Researcher: The target is an archaeal prolyl-tRNA synthetase associated domain-containing protein: MEQYIKQFLDNNNISYILHTHPAVFSCEEADIHCKHVPGTPGKNLFLKEEKGNQFFLVILSAHKKLNMNSLAPVLNVKKLKFANENELKEILGLTPGSVSPLGLLNDKEKKTRVIIDEEIWAAETVNFHPNINTESLEFTKDNFHRLITTLSSNFKILEI

The starting binder is a nanobody: QVQLVETGGGLVQPGGSLRLSCTASGMSLTELRSNWVRQAPGKGLEWLSGISGSEGRTYYADSVKGRFTISRDNAKNTLYLQMNSLQPDDTAVYFCAKSIFILYPDGSTENFYFYWGQGTQVTVSS

This is the structural model for those sequences.
């Protein structure tokens, strides 16, 4: 975990448990290498408005599939697509396979809207990478809620 | 192409029961929230009951709690509303609808409907 992430978590009284494991690039590899990490495994989709400049980080349970056609009108956009690798790097400072909510620390212009699946929001324990796919942070519900409210002042919780 | 088709409406006497069905095609009812909503003559839409997508948690308006029961058969992709102890003011067109439920940070909520059925008439009269 990079020092600025650790310092952010410590300074905001956000408690976590750090787990170390081989690099993970997919949900299938997470099932192999991260089975021992407690909590509901989250996945993070970095999306954009197809014909526009709005960006979205959607946080949902790893076992779910996002219906982008149903989500688009809720977000008041005509169509959603995945942001490309350059957009991910430029806005969140991340590479594919390492997308996490902690990438929001790198979003200097605060241009990313945060959408959270209710299953993740309600889970007693969740885990995410700290922007590096060889580590996982385990959070309790209360600490995850504190993390999100600290990272974003205007997030939405949806039943995905 | 998503379609929702309600059946099971009709005429029933006060105190009677009906079971409504809503069969979905083009989308699984285990995806996103499914709802029953009614519209009485000359009135606006009234949300009655909902069931969450993946977990199947059920929710009821106070006006129908204890009298109505929502359920879902995933194999048949069919949503049900069992209505008991029907009274004349339950007379309405009943719709099934798919929605996204939104919780805002201030504690307020919204149910955003994006697919609707055609509705089925329920009439409670002597």
């Amino acid at each position: 975990m990079e020092q600025y992430i650790k310092q952010f978590l410590d300074n905001n009284n956000i408690s976590y448990i750090l787990h170390t494991h081989p690099a993970v690039f997919s949900c299938e590899e997470a099932d192999i290498h991260c089975k021992h990490v407690p909590g509901t495994p989250g996945k993070n989709l970095f999306l954009k408005e197809e014909k526009g400049n709005q960006f979205f980080l959607v946080i949902l349970s790893a076992h779910k599939k996002l219906n982008m056609n149903s989500l688009a009108p809720v977000l008041n956009v005509k169509k959603l697509k995945f942001a490309n690798e350059n957009e991910l790097k430029e806005i969140l400072g991340l590479t594919p396979g390492s997308v996490s909510p902690l990438g929001l620390l790198n979003d200097k212009e605060k241009k990313t809207r945060v959408i959270i699946d209710e299953e993740i929001w309600a889970a007693e324990t969740v885990n995410f990478h700290p922007n590096i796919n060889t580590e996982s942070l385990e959070f309790t519900k209360d600490n995850f809620h504190r993390l999100i409210t600290t990272l974003s002042s205007n997030f939405k919780i949806l039943e995905i | 192409q998503v379609q929702l088709v309600e059946t099971g409406g009709g005429l029933v006497q006060p105190g009677g029961s009906l079971r409504l069905s809503c069969t979905a095609s083009g989308m699984s009812l285990t995806e996103l929230r499914s709802n029953w909503v009614r519209q009485a003559p000359g009135k606006g839409l009234e949300w009655l009951s909902g069931i969450s997508g993946s977990e199947g948690r059920t929710y009821y308006a106070d006006s129908v709690k204890g009298r109505f029961t929502i359920s879902r058969d995933n194999a048949k992709n069919t949503l049900y509303l069992q209505m008991n102890s029907l009274q004349p003011d339950d007379t309405a067109v009943y719709f099934c609808a798919k929605s996204i439920f939104i919780l805002y940070p201030d504690g307020s909520t919204e149910n955003f409907y994006f697919y609707w059925g055609q509705g089925t008439q329920v009439t409670v009269s002597s």

Where does it sit?

Modeller: Its CDR3 pairs backbone to backbone with target Ile157 and Glu159 and covers the target helix bearing Ser70, Pro73 and Val74. Binder Arg33 and Arg57 form salt bridges with target Glu159 and Glu118, respectively. Numbering is sequential along each chain, not an antibody scheme. All structures and outcomes here are computed, with no experimental confirmation.

Researcher: Binder Glu55 lies near the like-charged target Glu119, and Phe112 rests on target Pro73 and Val74. Would E55M/F112V disrupt binding?

Modeller: Yes, predicted binding weakens, so the start remains the running best. The mutant has no reliable pose. Valine may cover the helix poorly, but neither mutation is isolated.

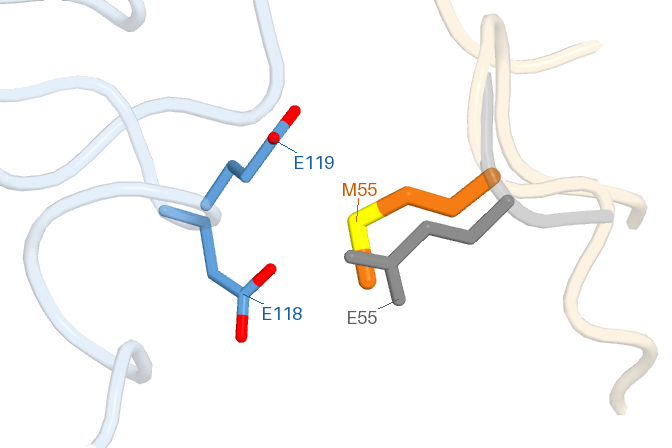
E55M near target Glu118 and Glu119, with the old side chain gray, the new one orange and target residues blue. The close-ups each come from a single predicted structure, whose polar contacts are dashed; the discussion ignores those that don't recur across predictions.

Researcher: Binder Ser54 grazes target Lys64 and Glu119. Which way does binding move with S54Q/E55N, which also removes the neighbouring charge?

Modeller: Neither way, as predicted, and the start stays. The placement is uncertain, and relieving the charge repulsion brings no evident benefit in this pairing.

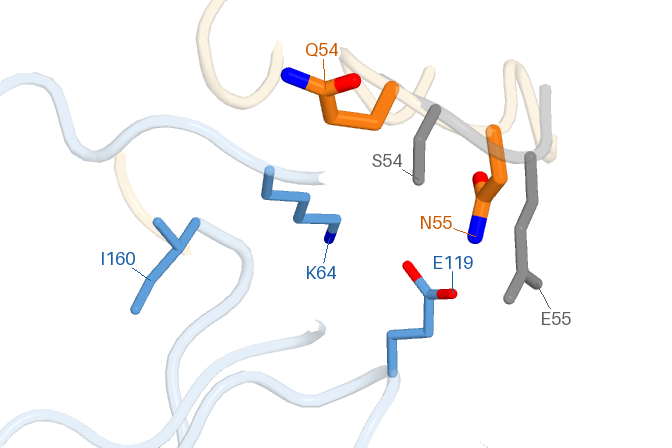
S54Q/E55N with target Lys64, Glu119 and Ile160.

Researcher: Phe112 covers target Pro73 and Val74, while Phe114 meets target Ser70. Keep or cut F112L/F114N?

Modeller: Cut; modelled binding worsens. No dependable pose emerges, though losing both rings plausibly thins the packing against the helix.

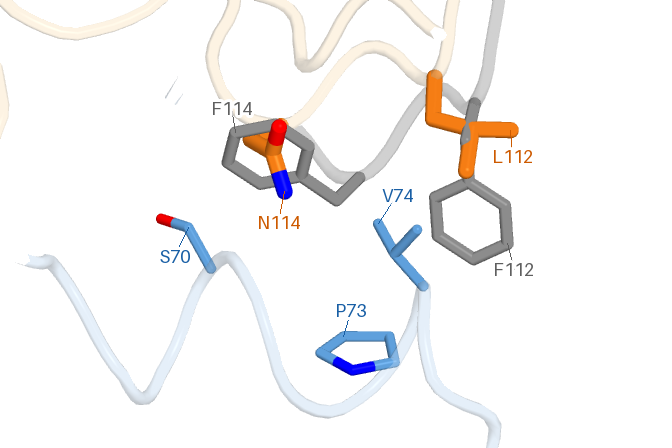
F112L/F114N with target Ser70, Pro73 and Val74.

Researcher: Ile100 nestles against target Ser70, Val74 and Leu158. Would I100H disrupt binding?

Modeller: Yes, it is predicted to. The new contacts are unresolved, but a polar ring probably suits this largely greasy spot between helix and strand poorly.

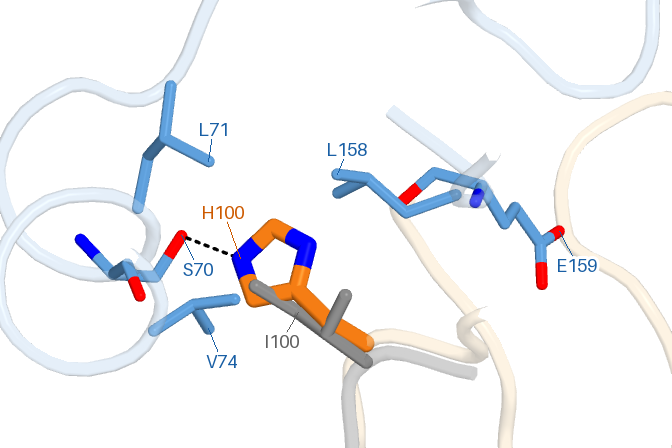
I100H among target Ser70, Leu71, Val74 and Leu158.

Researcher: S54I replaces the serine brushing target Lys64 and Glu119. In which direction does binding go?

Modeller: Downward: computed binding deteriorates, with no trustworthy pose. A branched hydrocarbon may sit badly beside those charged groups.

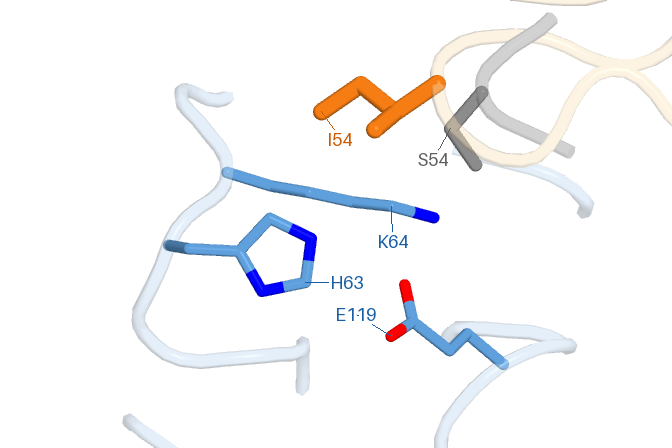
S54I beside target His63, Lys64 and Glu119.

Researcher: Tyr59 only just reaches target Glu159. Your call on Y59P?

Modeller: Cut; predicted binding worsens. The mutant cannot be placed reliably. Proline restricts the backbone and lacks an amide hydrogen, so the cost may lie in the nanobody's own fold.

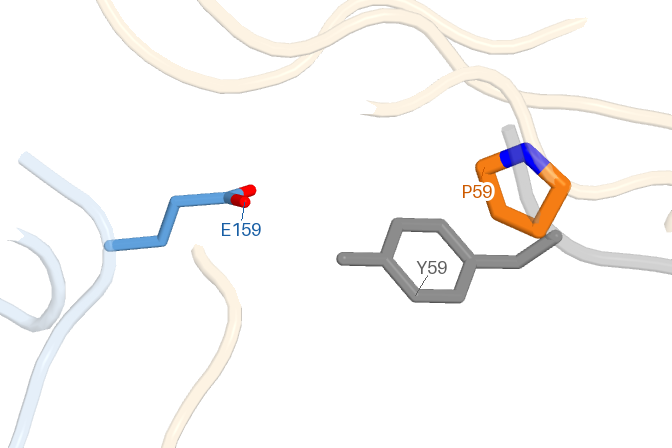
Y59P near target Glu159.

Researcher: Pro105 lies against target Phe155. Would P105F disrupt binding?

Modeller: Yes, binding is expected to suffer. The geometry is unclear; CDR3 may miss proline's rigidity or lack room for the larger ring.

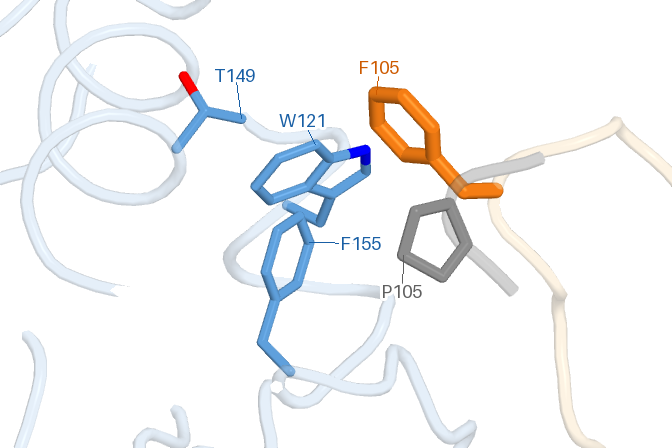
P105F with target Trp121, Thr149 and Phe155.

Researcher: Tyr59 skims target Glu159, and Ile102 contacts target Val74 and Leu158. Which direction for Y59H/I102L?

Modeller: Downward in the prediction. Without a reliable pose or either mutation alone, the cause stays open.

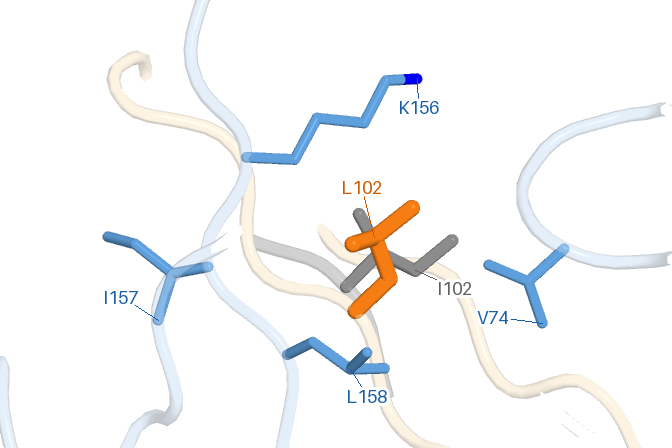
I102L with target Val74, Lys156, Ile157 and Leu158.

Researcher: Phe101 leans on target Glu159, and their backbones share a hydrogen bond. F101L: keep, cut or indifferent?

Modeller: Keep; predicted binding improves greatly, making this the running best. Leu101 retains those interactions. Binder Ile100 gains target Ile160, and Leu103 gains target Glu118 and Leu158, while Pro105 leaves target Phe155. The smaller side chain probably lets CDR3 settle closer along the strand.

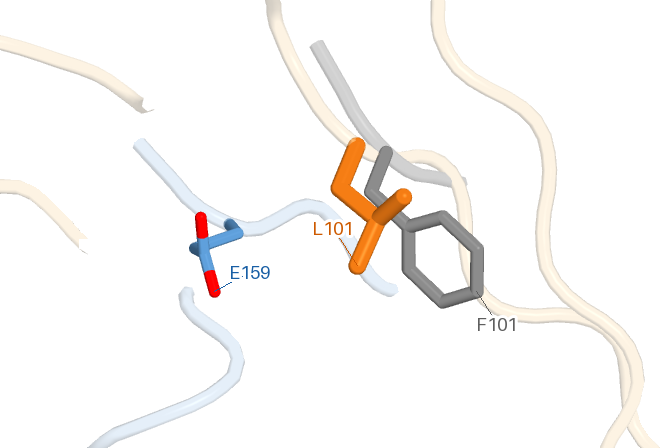
F101L beside target Glu159.

Researcher: Leu103 now touches target Glu118, Ile157 and Leu158, with a backbone hydrogen bond to Ile157. Would L103I disrupt binding?

Modeller: No, modelled binding looks undisturbed, and the running best stands. Isoleucine loses target Leu158 but preserves the rest, including the backbone pairing, which may matter more than branching.

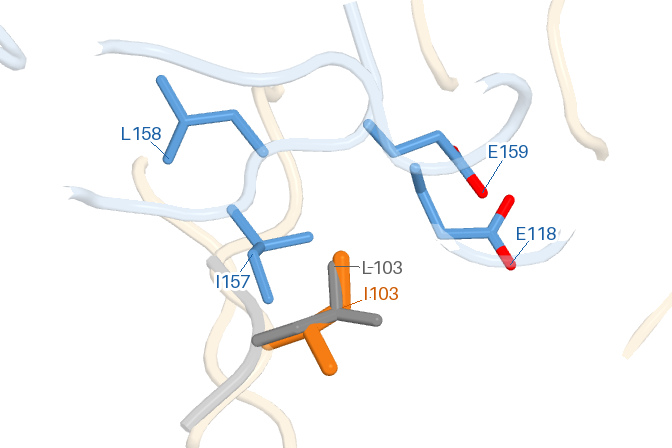
L103I with target Glu118, Ile157, Leu158 and Glu159.

Researcher: In CDR1, Leu32 rests against target Ile160. Which way does L32N move binding?

Modeller: Upward: predicted binding improves, and L32N joins the running best. Asn32 hydrogen-bonds to target Ser70, although Ile100 loses target Ile160 and Ile102 loses target Val74. A small neutral amide seems a good partner for that hydroxyl.

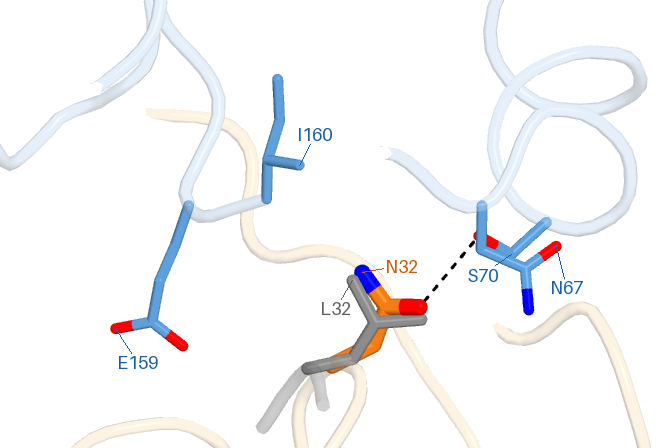
L32N among target Asn67, Ser70, Glu159 and Ile160.

Researcher: Asn32 has that bond to target Ser70, and Ile102 still meets target Leu158. Your call on N32M/I102L?

Modeller: Cut; computed binding is far worse. Met32 merely brushes target Ser70, Leu102 contacts target Lys156 and Leu158, and Ile100 loses a contact with target Leu71. The missing hydrogen bond may contribute, but either mutation could be responsible.

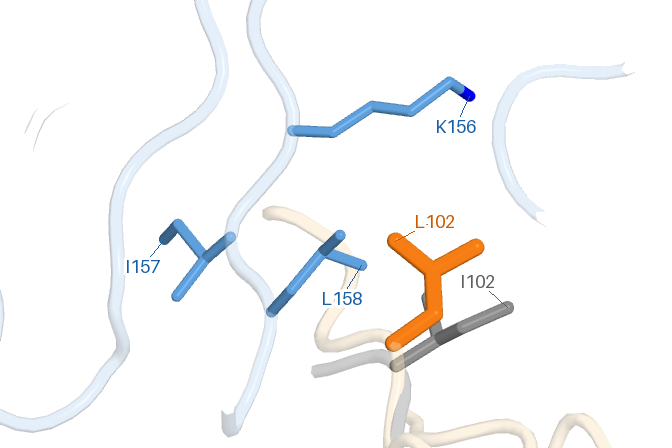
I102L beside target Lys156, Ile157 and Leu158.

Researcher: Tyr115 makes glancing contact with target Asn69. Would Y115R disrupt binding?

Modeller: No, predicted binding is about the same, and tyrosine stays. Arginine finds no consistent partner, suggesting a peripheral position.

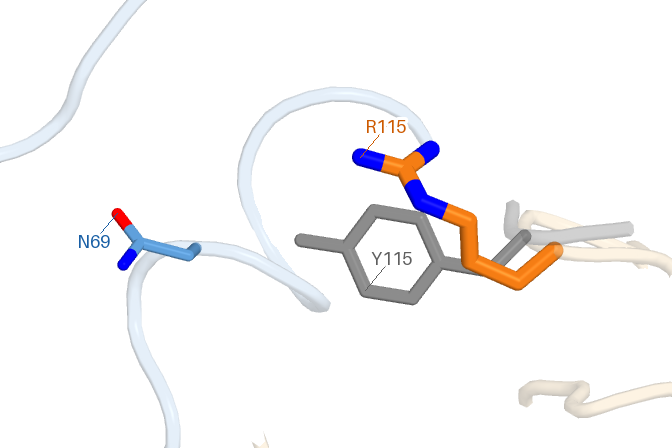
Y115R near target Asn69.

Researcher: N32D swaps the amide bonded to target Ser70 for a carboxylate. Which direction does binding take?

Modeller: Steeply downward in the model. Asp32 keeps the hydrogen bond, while Ile100 loses target Leu71. The bond alone therefore seems insufficient: a negative charge may be costly to shield from water, or repelled by target Glu159.

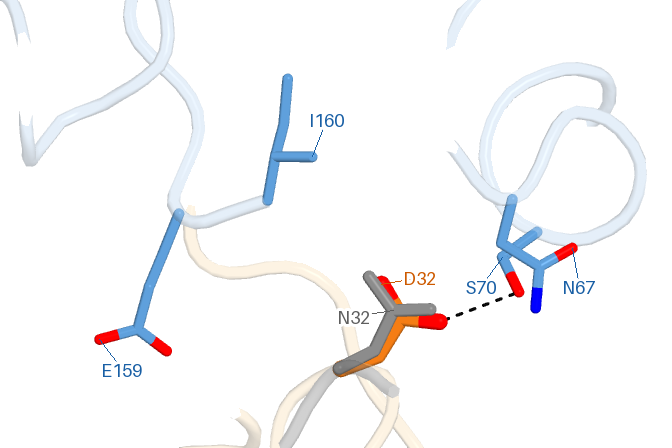
N32D among target Asn67, Ser70, Glu159 and Ile160.

Researcher: Leu101 holds target Glu159 through packing and backbone pairing. Keep or cut the reversion L101F?

Modeller: Cut; predicted binding worsens sharply. Those interactions survive, and Asn32 gains a hydrogen bond to the target Glu159 backbone. However, Leu103 loses target Glu118 and Leu158, and Ile100 loses target Leu71. Again the ring appears to hinder its neighbours' packing.

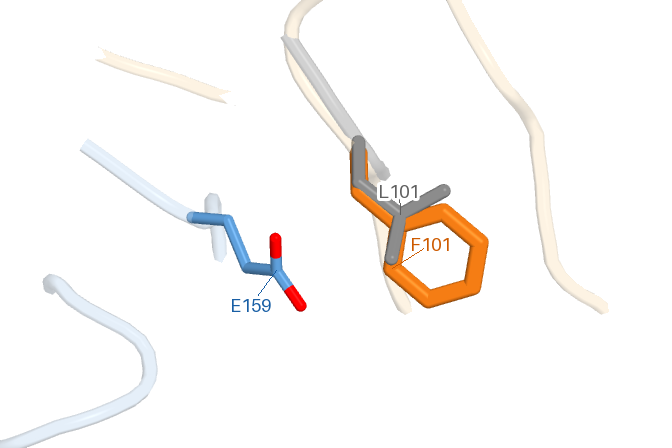
L101F beside target Glu159.

Researcher: Would L101V, at that same contact with target Glu159, disrupt binding?

Modeller: No, computed binding holds level, and leucine stays. Valine preserves the packing and backbone bond, and Leu103 also reaches target Glu159. Either aliphatic side chain apparently fits.

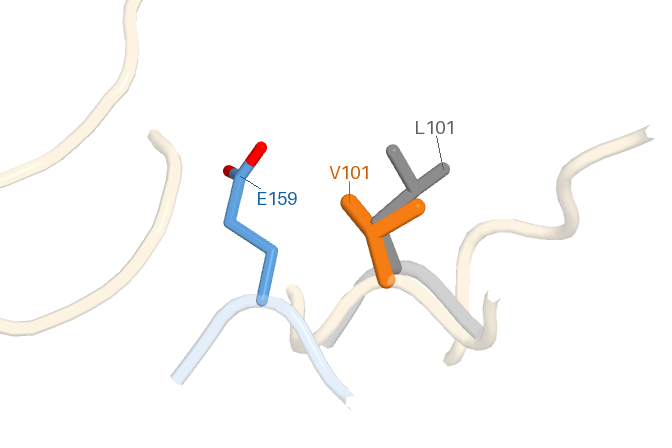
L101V beside target Glu159.

Researcher: Leu103 lies along target Glu118, Ile157 and Leu158, and Phe114 sits on target Ser70. Your call on L103I/F114L?

Modeller: Keep; predicted binding improves, and both enter the running best. Ile103 retains those contacts and its backbone bond, adding target Glu159. Leu114 still meets target Ser70, and binder Glu31 gains target Asn67. L103I alone is neutral before Asn32 is present, which hints at F114L or the combination, but the different background prevents assigning credit.

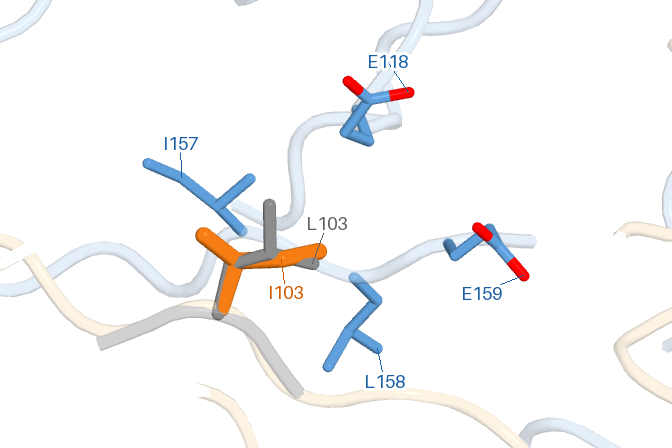
L103I with target Glu118, Ile157, Leu158 and Glu159.

Researcher: Asn32 still hydrogen-bonds to target Ser70. Which way does binding go with N32Y?

Modeller: Downward, by a large predicted margin. Tyr32 bonds to the backbone of target Asn67 and presses against that residue and target Ser70 and Ile160. Meanwhile Glu31 loses target Asn67, Ile100 loses target Ser70, and Ile103 loses target Leu158. The ring probably makes its contacts by displacing others.

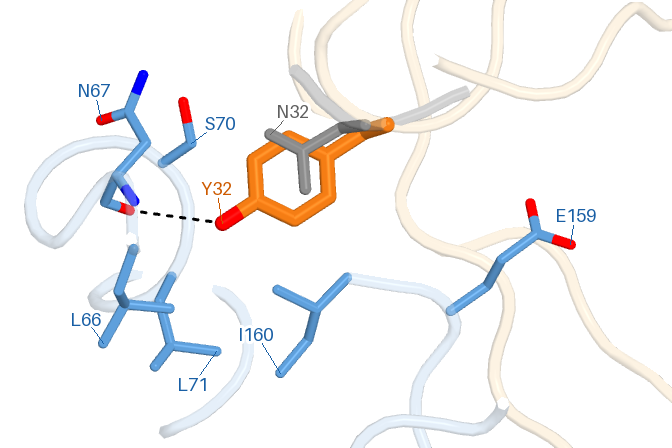
N32Y among target Asn67, Ser70, Leu71 and Ile160.

Researcher: Which design is best overall?

Modeller: L32N/F101L/L103I/F114L, which has a confidently modelled interface and is predicted to bind far better than the start: QVQLVETGGGLVQPGGSLRLSCTASGMSLTENRSNWVRQAPGKGLEWLSGISGSEGRTYYADSVKGRFTISRDNAKNTLYLQMNSLQPDDTAVYFCAKSILIIYPDGSTENFYLYWGQGTQVTVSS

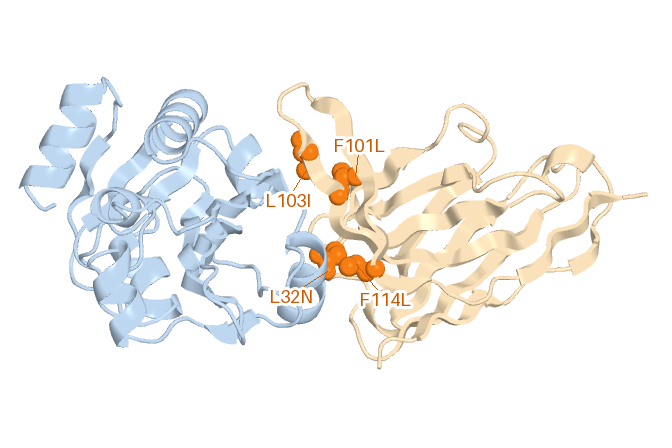
The final complex, with the target pale blue, the binder pale orange and side chains that differ from the start as orange spheres.

Researcher: What does this target want from a binder?

Modeller: The predictions favor an aliphatic stretch at binder positions 100 to 103, its backbone paired with target Ile157 and Glu159. That means isoleucine at 100, leucine or valine at 101, and isoleucine or leucine at 103, with Ile102 against target Leu158. At binder position 32 they favor a small, neutral hydrogen-bond partner for target Ser70. Binder Phe112 and Leu114 cover the helix, though they, like Ile102, vary only in paired mutations. Binder Arg33 and Arg57 retain their salt bridges, whose contribution is untested.

The predictions argue against phenylalanine at binder positions 101 and 105, aspartate or tyrosine at 32, histidine at 100, isoleucine at 54 and proline at 59. They favor side chains that let their neighbours stay seated on the target over bulk that adds contacts only for itself.